Designing a nanobody against a Lysinibacillus DUF3908 protein

A tryptophan sits on a helix among acidic neighbours, the only tryptophan in our target sequence. The target is a DUF3908 domain-containing protein from Lysinibacillus, possibly just one domain of it, and the binder is a nanobody with three variable loops, CDR1 to CDR3.

Target sequence: MEYSNFKQSVYDGVLDNRGTLNRIIKYVDELLKEDIIAFYAKNLLNQNQTELFYFSSKGIYRVLVNGDSFICHFNNSEIVTKQIQIPQYSNEEHYLKVTFANGESIELNNVEDSNEDWQNEYSRFLKELYLVI

Starting nanobody: QVQLQESGGGLVQAGGSLRLSCAASGSTSSIAAVGWYRQAPGKEREQVAGIYSNGGTYYADSVKGRFTISRDNDTVYLQMNSLKPEDTAVYYCAAHEPSKSDPFKYTSYWGQGTQVTVSS

Numbering runs sequentially along each chain, without an antibody scheme. The structures and binding outcomes here are all predictions, with no measurements behind them. Each candidate carries replacements in the nanobody and is compared with the reference, the best design so far. Residues belong to the nanobody unless marked as the target's.

1. What happens if we change lysine 100 to serine and tyrosine 106 to valine, both in CDR3? Result: the candidate is predicted to bind far worse. In the reference, Lys100 lies against target Asp117, while Tyr106 hydrogen-bonds to target Asp12 and covers target Val14. The candidate has no reliable placement. Valine cannot make that hydrogen bond, a plausible cost, although either replacement could contribute.

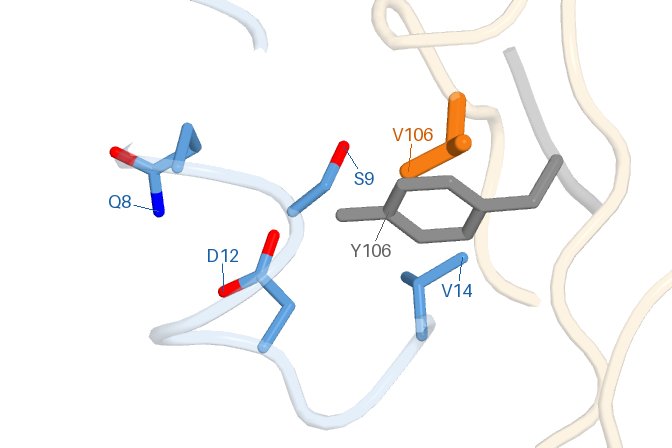
Tyrosine 106 (gray) to valine (orange), with target Gln8, Ser9, Asp12 and Val14 in blue. Dashes in these pictures mark polar contacts in a single prediction; a bond that most other predictions lack is treated as absent in the text.

2. How does CDR3 take to positive charge, with serine 101 to lysine and aspartate 102 to arginine? Result: the pair underperforms in silico. Asp102 sits near target Glu121, so reversing its charge might seem attractive. Yet Arg102 only grazes target Trp118, and Lys101, like the serine before it, hardly reaches the target. Neither forms a salt bridge, and the contacts leave the decline unexplained.

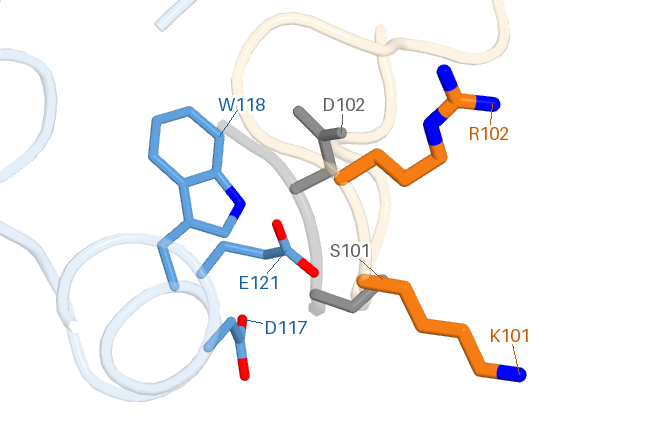
Serine 101 to lysine and aspartate 102 to arginine, near target Asp117, Trp118 and Glu121.

3. What about asparagine 54 to serine and glycine 56 to asparagine, in CDR2? Result: this candidate outperforms the reference in silico and takes its place. Ser54 keeps the hydrogen bond to target Asp16. Where glycine had no stable contact, Asn56 bonds to target Asp16 and Asn17, and elsewhere Lys100 gains a salt bridge to target Asp117. The richer polar network probably helps.

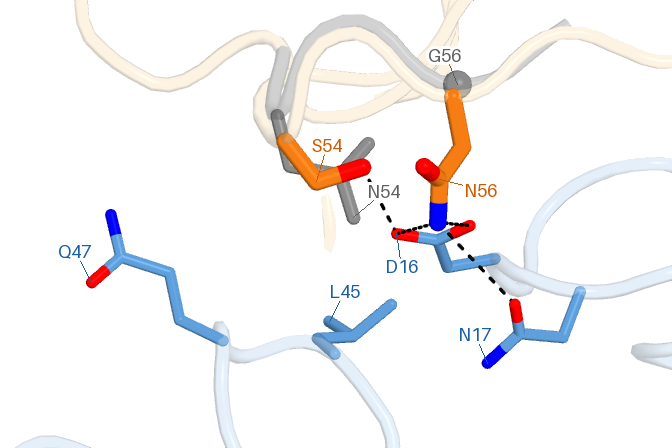
Asparagine 54 to serine and glycine 56 to asparagine, beside target Asp16 and Asn17.

4. Suppose CDR3 changes proline 98 to asparagine and proline 103 to leucine: what follows? Result: the pair is predicted to be harmful. Pro103 rests on target Trp118, Glu121, Tyr122 and Phe125. Leucine still reaches these and adds target Met1 and Leu44, while Asn98 leans more fully on target Trp118. Contacts alone do not explain the loss; perhaps the prolines hold the loop in a useful shape.

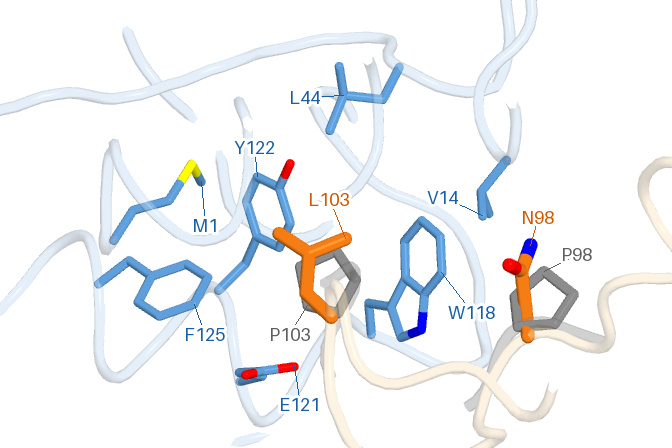
Proline 103 to leucine and proline 98 to asparagine, with target Trp118, Tyr122 and Phe125.

5. What do you expect from tyrosine 52 to arginine in CDR2, with tyrosine 106 to threonine in CDR3? Result: predicted binding is much worse. In the reference, Tyr52 bonds to the backbone of target Gly13 and lies over target Leu15 and Asp16, while Tyr106 bonds to target Asp12. No trustworthy arrangement emerges for the candidate, so we cannot see which change does the damage.

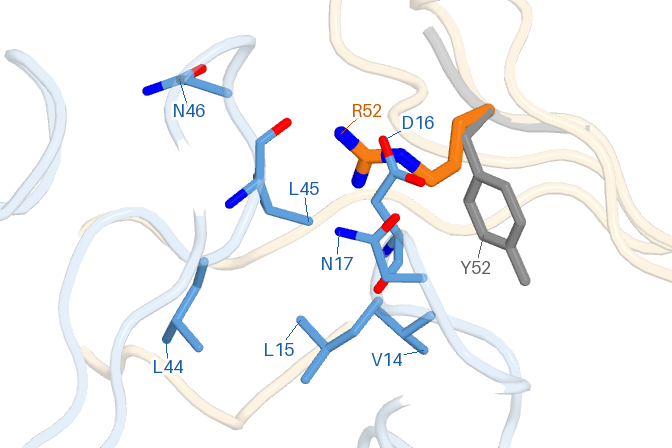
Tyrosine 52 to arginine, overlaid on the reference pose near target Val14, Leu15 and Asp16.

6. And tyrosine 52 to proline, again with tyrosine 106 to threonine? Result: the candidate underperforms heavily in silico. Pro52 scarcely meets target Gly13, and Thr106 touches target Val14 without bonding to target Asp12. The nanobody shifts, gaining some contacts elsewhere, but Ser54 and Asn56 both lose their bonds to target Asp16. These short side chains seem unable to hold the target loop as the tyrosines do.

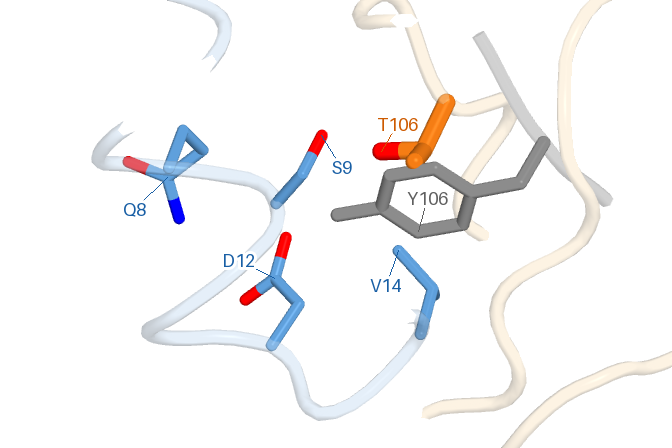
Tyrosine 106 to threonine, facing target Ser9, Asp12 and Val14.

7. How do tyrosine 52 to serine and tyrosine 106 to glutamine compare? Result: the pair is predicted to be harmless but no improvement, so the reference stays. Ser52 gives up most of the tyrosine's contacts, whereas Gln106 hydrogen-bonds to target Ser9 and Asp12. Since both rings can go, a polar group with enough reach may matter more at position 106 than aromaticity.

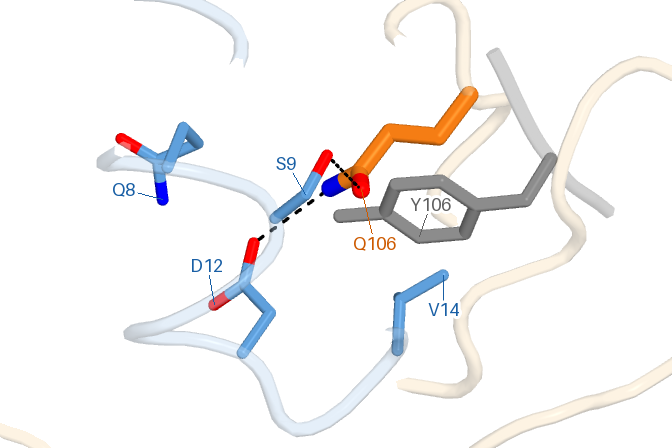
Tyrosine 106 to glutamine, with target Gln8, Ser9, Asp12 and Val14.

8. What if we return asparagine 56 to glycine and change histidine 96 to proline, at the start of CDR3? Result: together they are predicted to be very harmful. Gly56 loses the bonds to target Asp16 and Asn17. Pro96 still touches target Val14, but Ser99 loses its backbone bond to target Trp118, and Pro103 leaves target Tyr122. Proline's constrained backbone may distort CDR3, compounding the loss in CDR2.

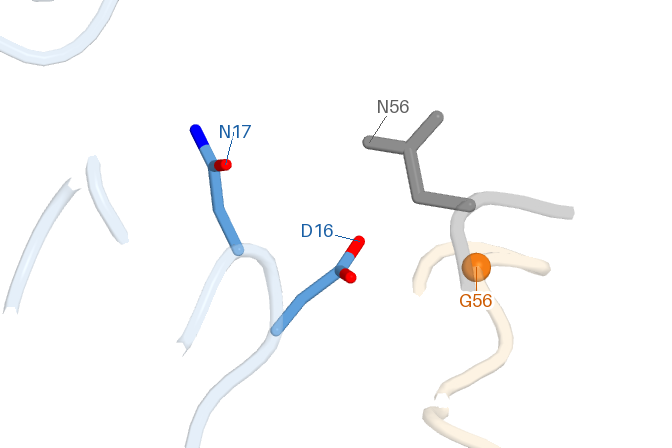
Asparagine 56 to glycine, next to target Asp16 and Asn17.

9. How does CDR3 respond to proline 98 to alanine, serine 99 to isoleucine and proline 103 to glutamate? Result: the candidate is predicted to bind worse. Ala98 has no lasting contact, and Ile99 trades a backbone bond to target Trp118 for nonpolar contacts. Glu103 abandons the aromatic cluster that proline occupies, bonding through its backbone to target Asn5. A carboxylate probably suits those rings and nearby target Glu121 poorly.

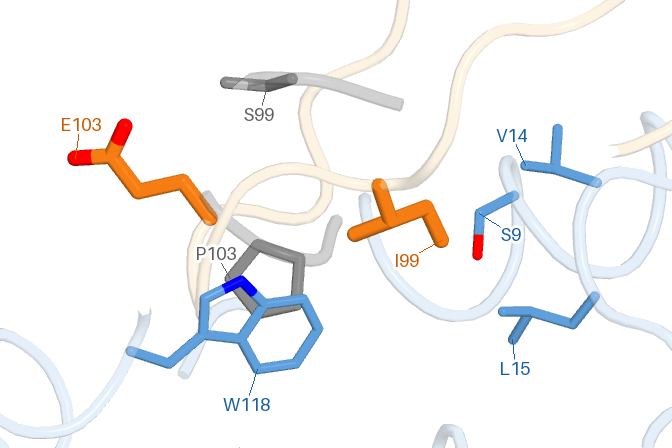
Proline 103 to glutamate and serine 99 to isoleucine, with the reference overlaid on the new pose near target Val14, Leu15 and Trp118.

10. What comes of tyrosine 52 to arginine, serine 101 to threonine and aspartate 102 to histidine? Result: the candidate is predicted to bind far better and becomes the reference. Arg52 forms a salt bridge with target Asp16 and bonds to the backbone of target Gly13, Val14 and Leu15, where tyrosine bonded only to the first. His102 removes a like-charge pairing and rests against target Glu121 and Phe125, while Thr101 remains peripheral. Arg52 and His102 both look well matched, but we cannot divide the credit. Arg52 also appears in candidate 5, which now casts suspicion on Thr106 there.

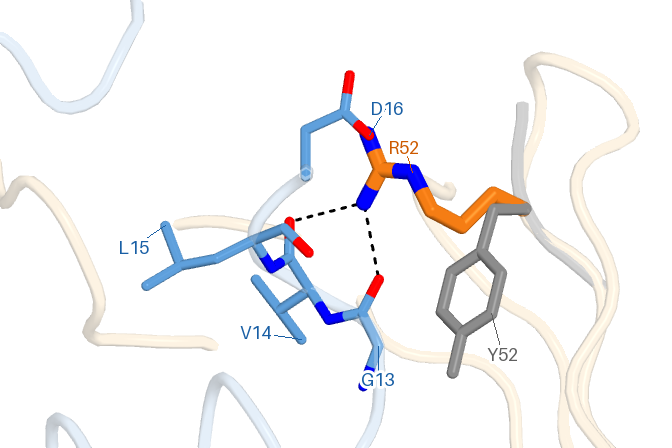
Tyrosine 52 to arginine, with the previous binder overlaid on the new pose beside target Gly13 through Asp16.

11. In CDR1, what is the effect of alanine 32 to glycine and alanine 33 to valine? Result: the candidate performs about equally in silico and is not kept. Gly32 loses a faint contact with target Val14, while Val33 retains target Gly13 and adds target Val14. These small changes may cancel, or may simply matter little.

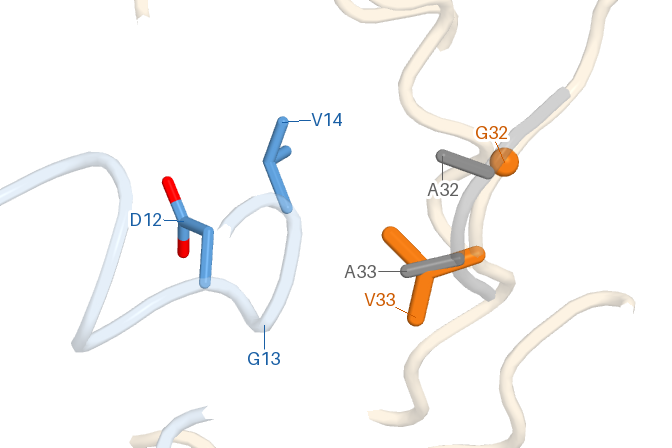
Alanine 33 to valine and alanine 32 to glycine, near target Asp12, Gly13 and Val14.

12. What if all three loops change, through alanine 33 to tyrosine, tyrosine 58 to glutamate and histidine 96 to glycine? Result: the combination is predicted to be severely harmful. In the reference, Ala33 meets target Gly13, Tyr58 meets target Arg18, and His96 meets target Asp12 and Val14. The candidate cannot be placed with confidence. Crowding at position 33 and a cavity at 96 are possible causes.

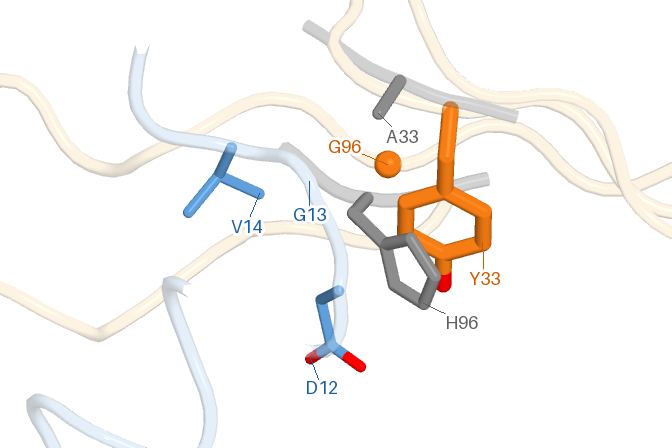
Alanine 33 to tyrosine and histidine 96 to glycine, with target Asp12, Gly13 and Val14.

13. Where do histidine 96 to proline, histidine 102 to aspartate and tyrosine 106 to valine take us? Result: this CDR3 candidate underperforms by a wide margin in silico. With no dependable complex to inspect, we reason from what is removed. His96 and Tyr106 both engage target Asp12 and Val14, and aspartate at 102 could renew the repulsion from target Glu121.

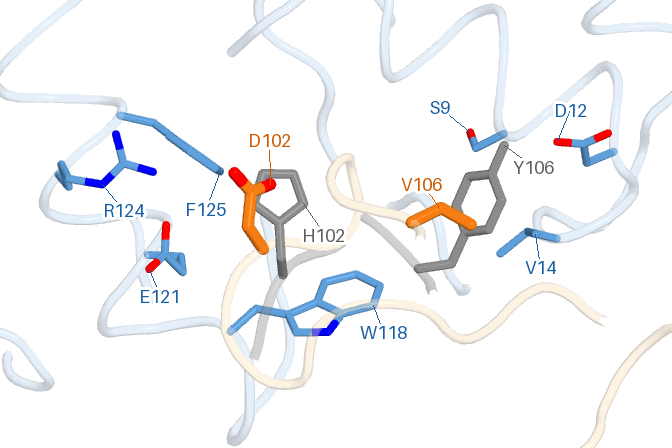
Tyrosine 106 to valine and histidine 102 to aspartate, overlaid on the reference pose with target Asp12, Val14, Glu121 and Phe125.

14. What would you guess for alanine 32 to asparagine in CDR1, with phenylalanine 104 to isoleucine in CDR3? Result: the pair is predicted to be helpful, giving a new reference. Alanine only brushes target Val14, whereas Asn32 hydrogen-bonds to its backbone. Ile104 keeps target Asn5 and Phe6 but releases target Leu15 and Met1, the latter now met by Pro103. The gain may reflect the new bond, the repacking or both.

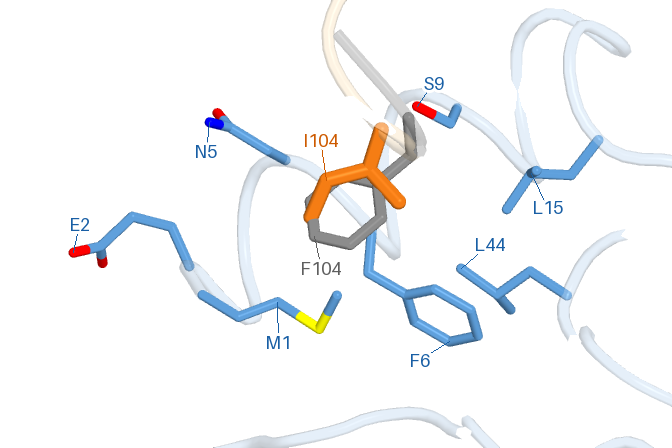
Phenylalanine 104 to isoleucine, among target Met1, Asn5, Phe6 and Leu15.

15. How do alanine 33 to proline and histidine 102 to tryptophan fare? Result: binding is predicted to be far worse. Ala33 sits against target Gly13, and His102 against target Glu121 and Phe125, but their successors yield no credible pose. Proline may disturb the CDR1 backbone, or tryptophan may be too bulky; neither is tested alone.

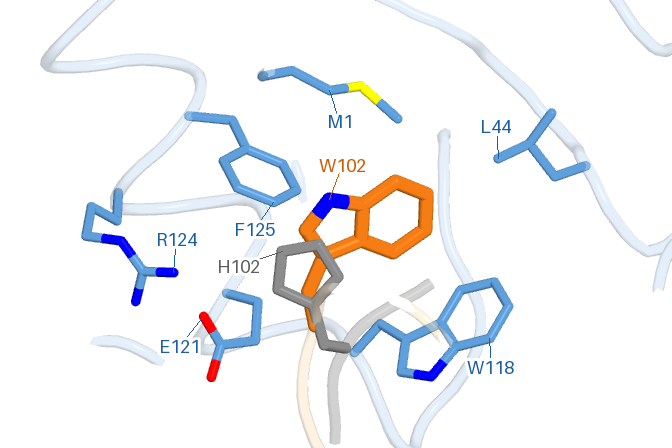
Histidine 102 to tryptophan, beside target Trp118, Glu121, Arg124 and Phe125.

16. What about arginine 52 to tyrosine, tyrosine 58 to methionine and tyrosine 106 to leucine? Result: the candidate greatly underperforms in silico. Its position on the target is uncertain, but chemistry suggests two costs. Tyrosine cannot reproduce the salt bridge to target Asp16, and leucine's side chain cannot hydrogen-bond to target Gln8 or Asp12. Losing the ring against target Arg18 may add a third.

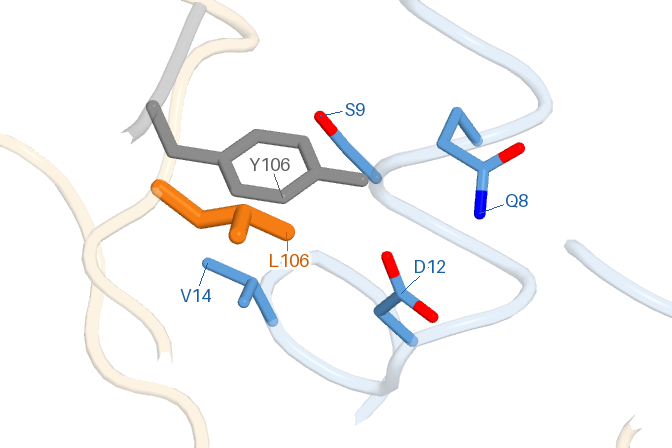
Tyrosine 106 to leucine, opposite target Gln8, Ser9, Asp12 and Val14.

17. What follows from lysine 100 to serine and histidine 102 to aspartate, in CDR3? Result: the candidate is predicted to bind worse. Position 100 only skims the target with either side chain. Asp102, however, puts negative charge back beside target Glu121, while Pro103 loses target Phe125 and Lys105 approaches the similarly charged target Arg124. Position 102 is thus the likelier cause.

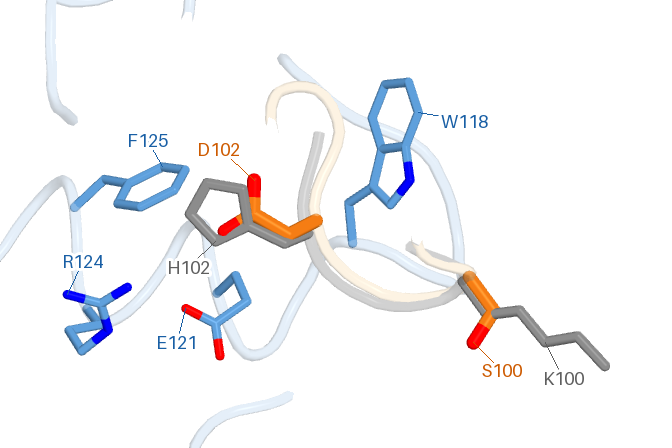
Histidine 102 to aspartate and lysine 100 to serine, with target Trp118, Glu121, Arg124 and Phe125.

The best design overall is candidate 14, predicted to bind far better than the start. It carries Asn32, Arg52, Ser54, Asn56, Thr101, His102 and Ile104, accumulated from candidates 3, 10 and 14.

Final sequence: QVQLQESGGGLVQAGGSLRLSCAASGSTSSINAVGWYRQAPGKEREQVAGIRSSGNTYYADSVKGRFTISRDNDTVYLQMNSLKPEDTAVYYCAAHEPSKTHPIKYTSYWGQGTQVTVSS

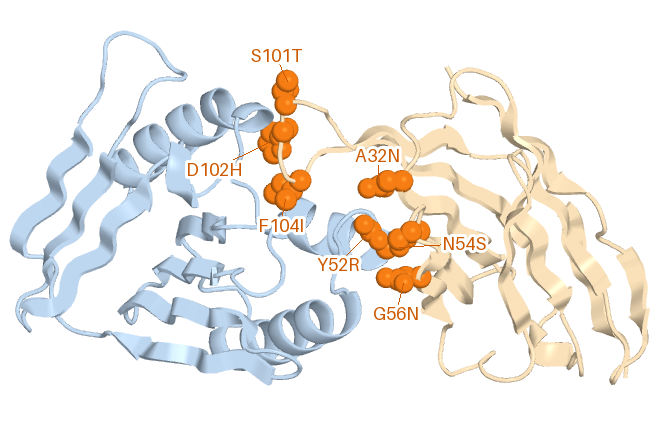
The final complex, with the target pale blue, the nanobody pale orange and side chains that differ from the start as orange spheres.

So what does this target want from a binder? Along the target loop from Asp12 to Asp16, the predictions favor hydrogen-bond donors that reach its carboxylates and backbone. That means arginine at 52, asparagine at 32 and a long polar side chain at 106, where tyrosine is retained and glutamine appears tolerated. A compact residue at 33 and histidine at 96 fit against the same loop. Framework Tyr37 also bonds to target Asp12, while Gln47 and Tyr58 hold target Arg18.

At the target helix bearing Trp118, Glu121, Tyr122 and Phe125, the predictions favor histidine at 102 and proline at 103, with nonpolar isoleucine at 104 reaching target Asn5 and Phe6. They disfavor designs with acidic residues at 102 or 103, valine, threonine or leucine at 106, a large ring at 33, or new prolines at 33, 52 or 96. Because every candidate combines replacements, each of these preferences remains an inference.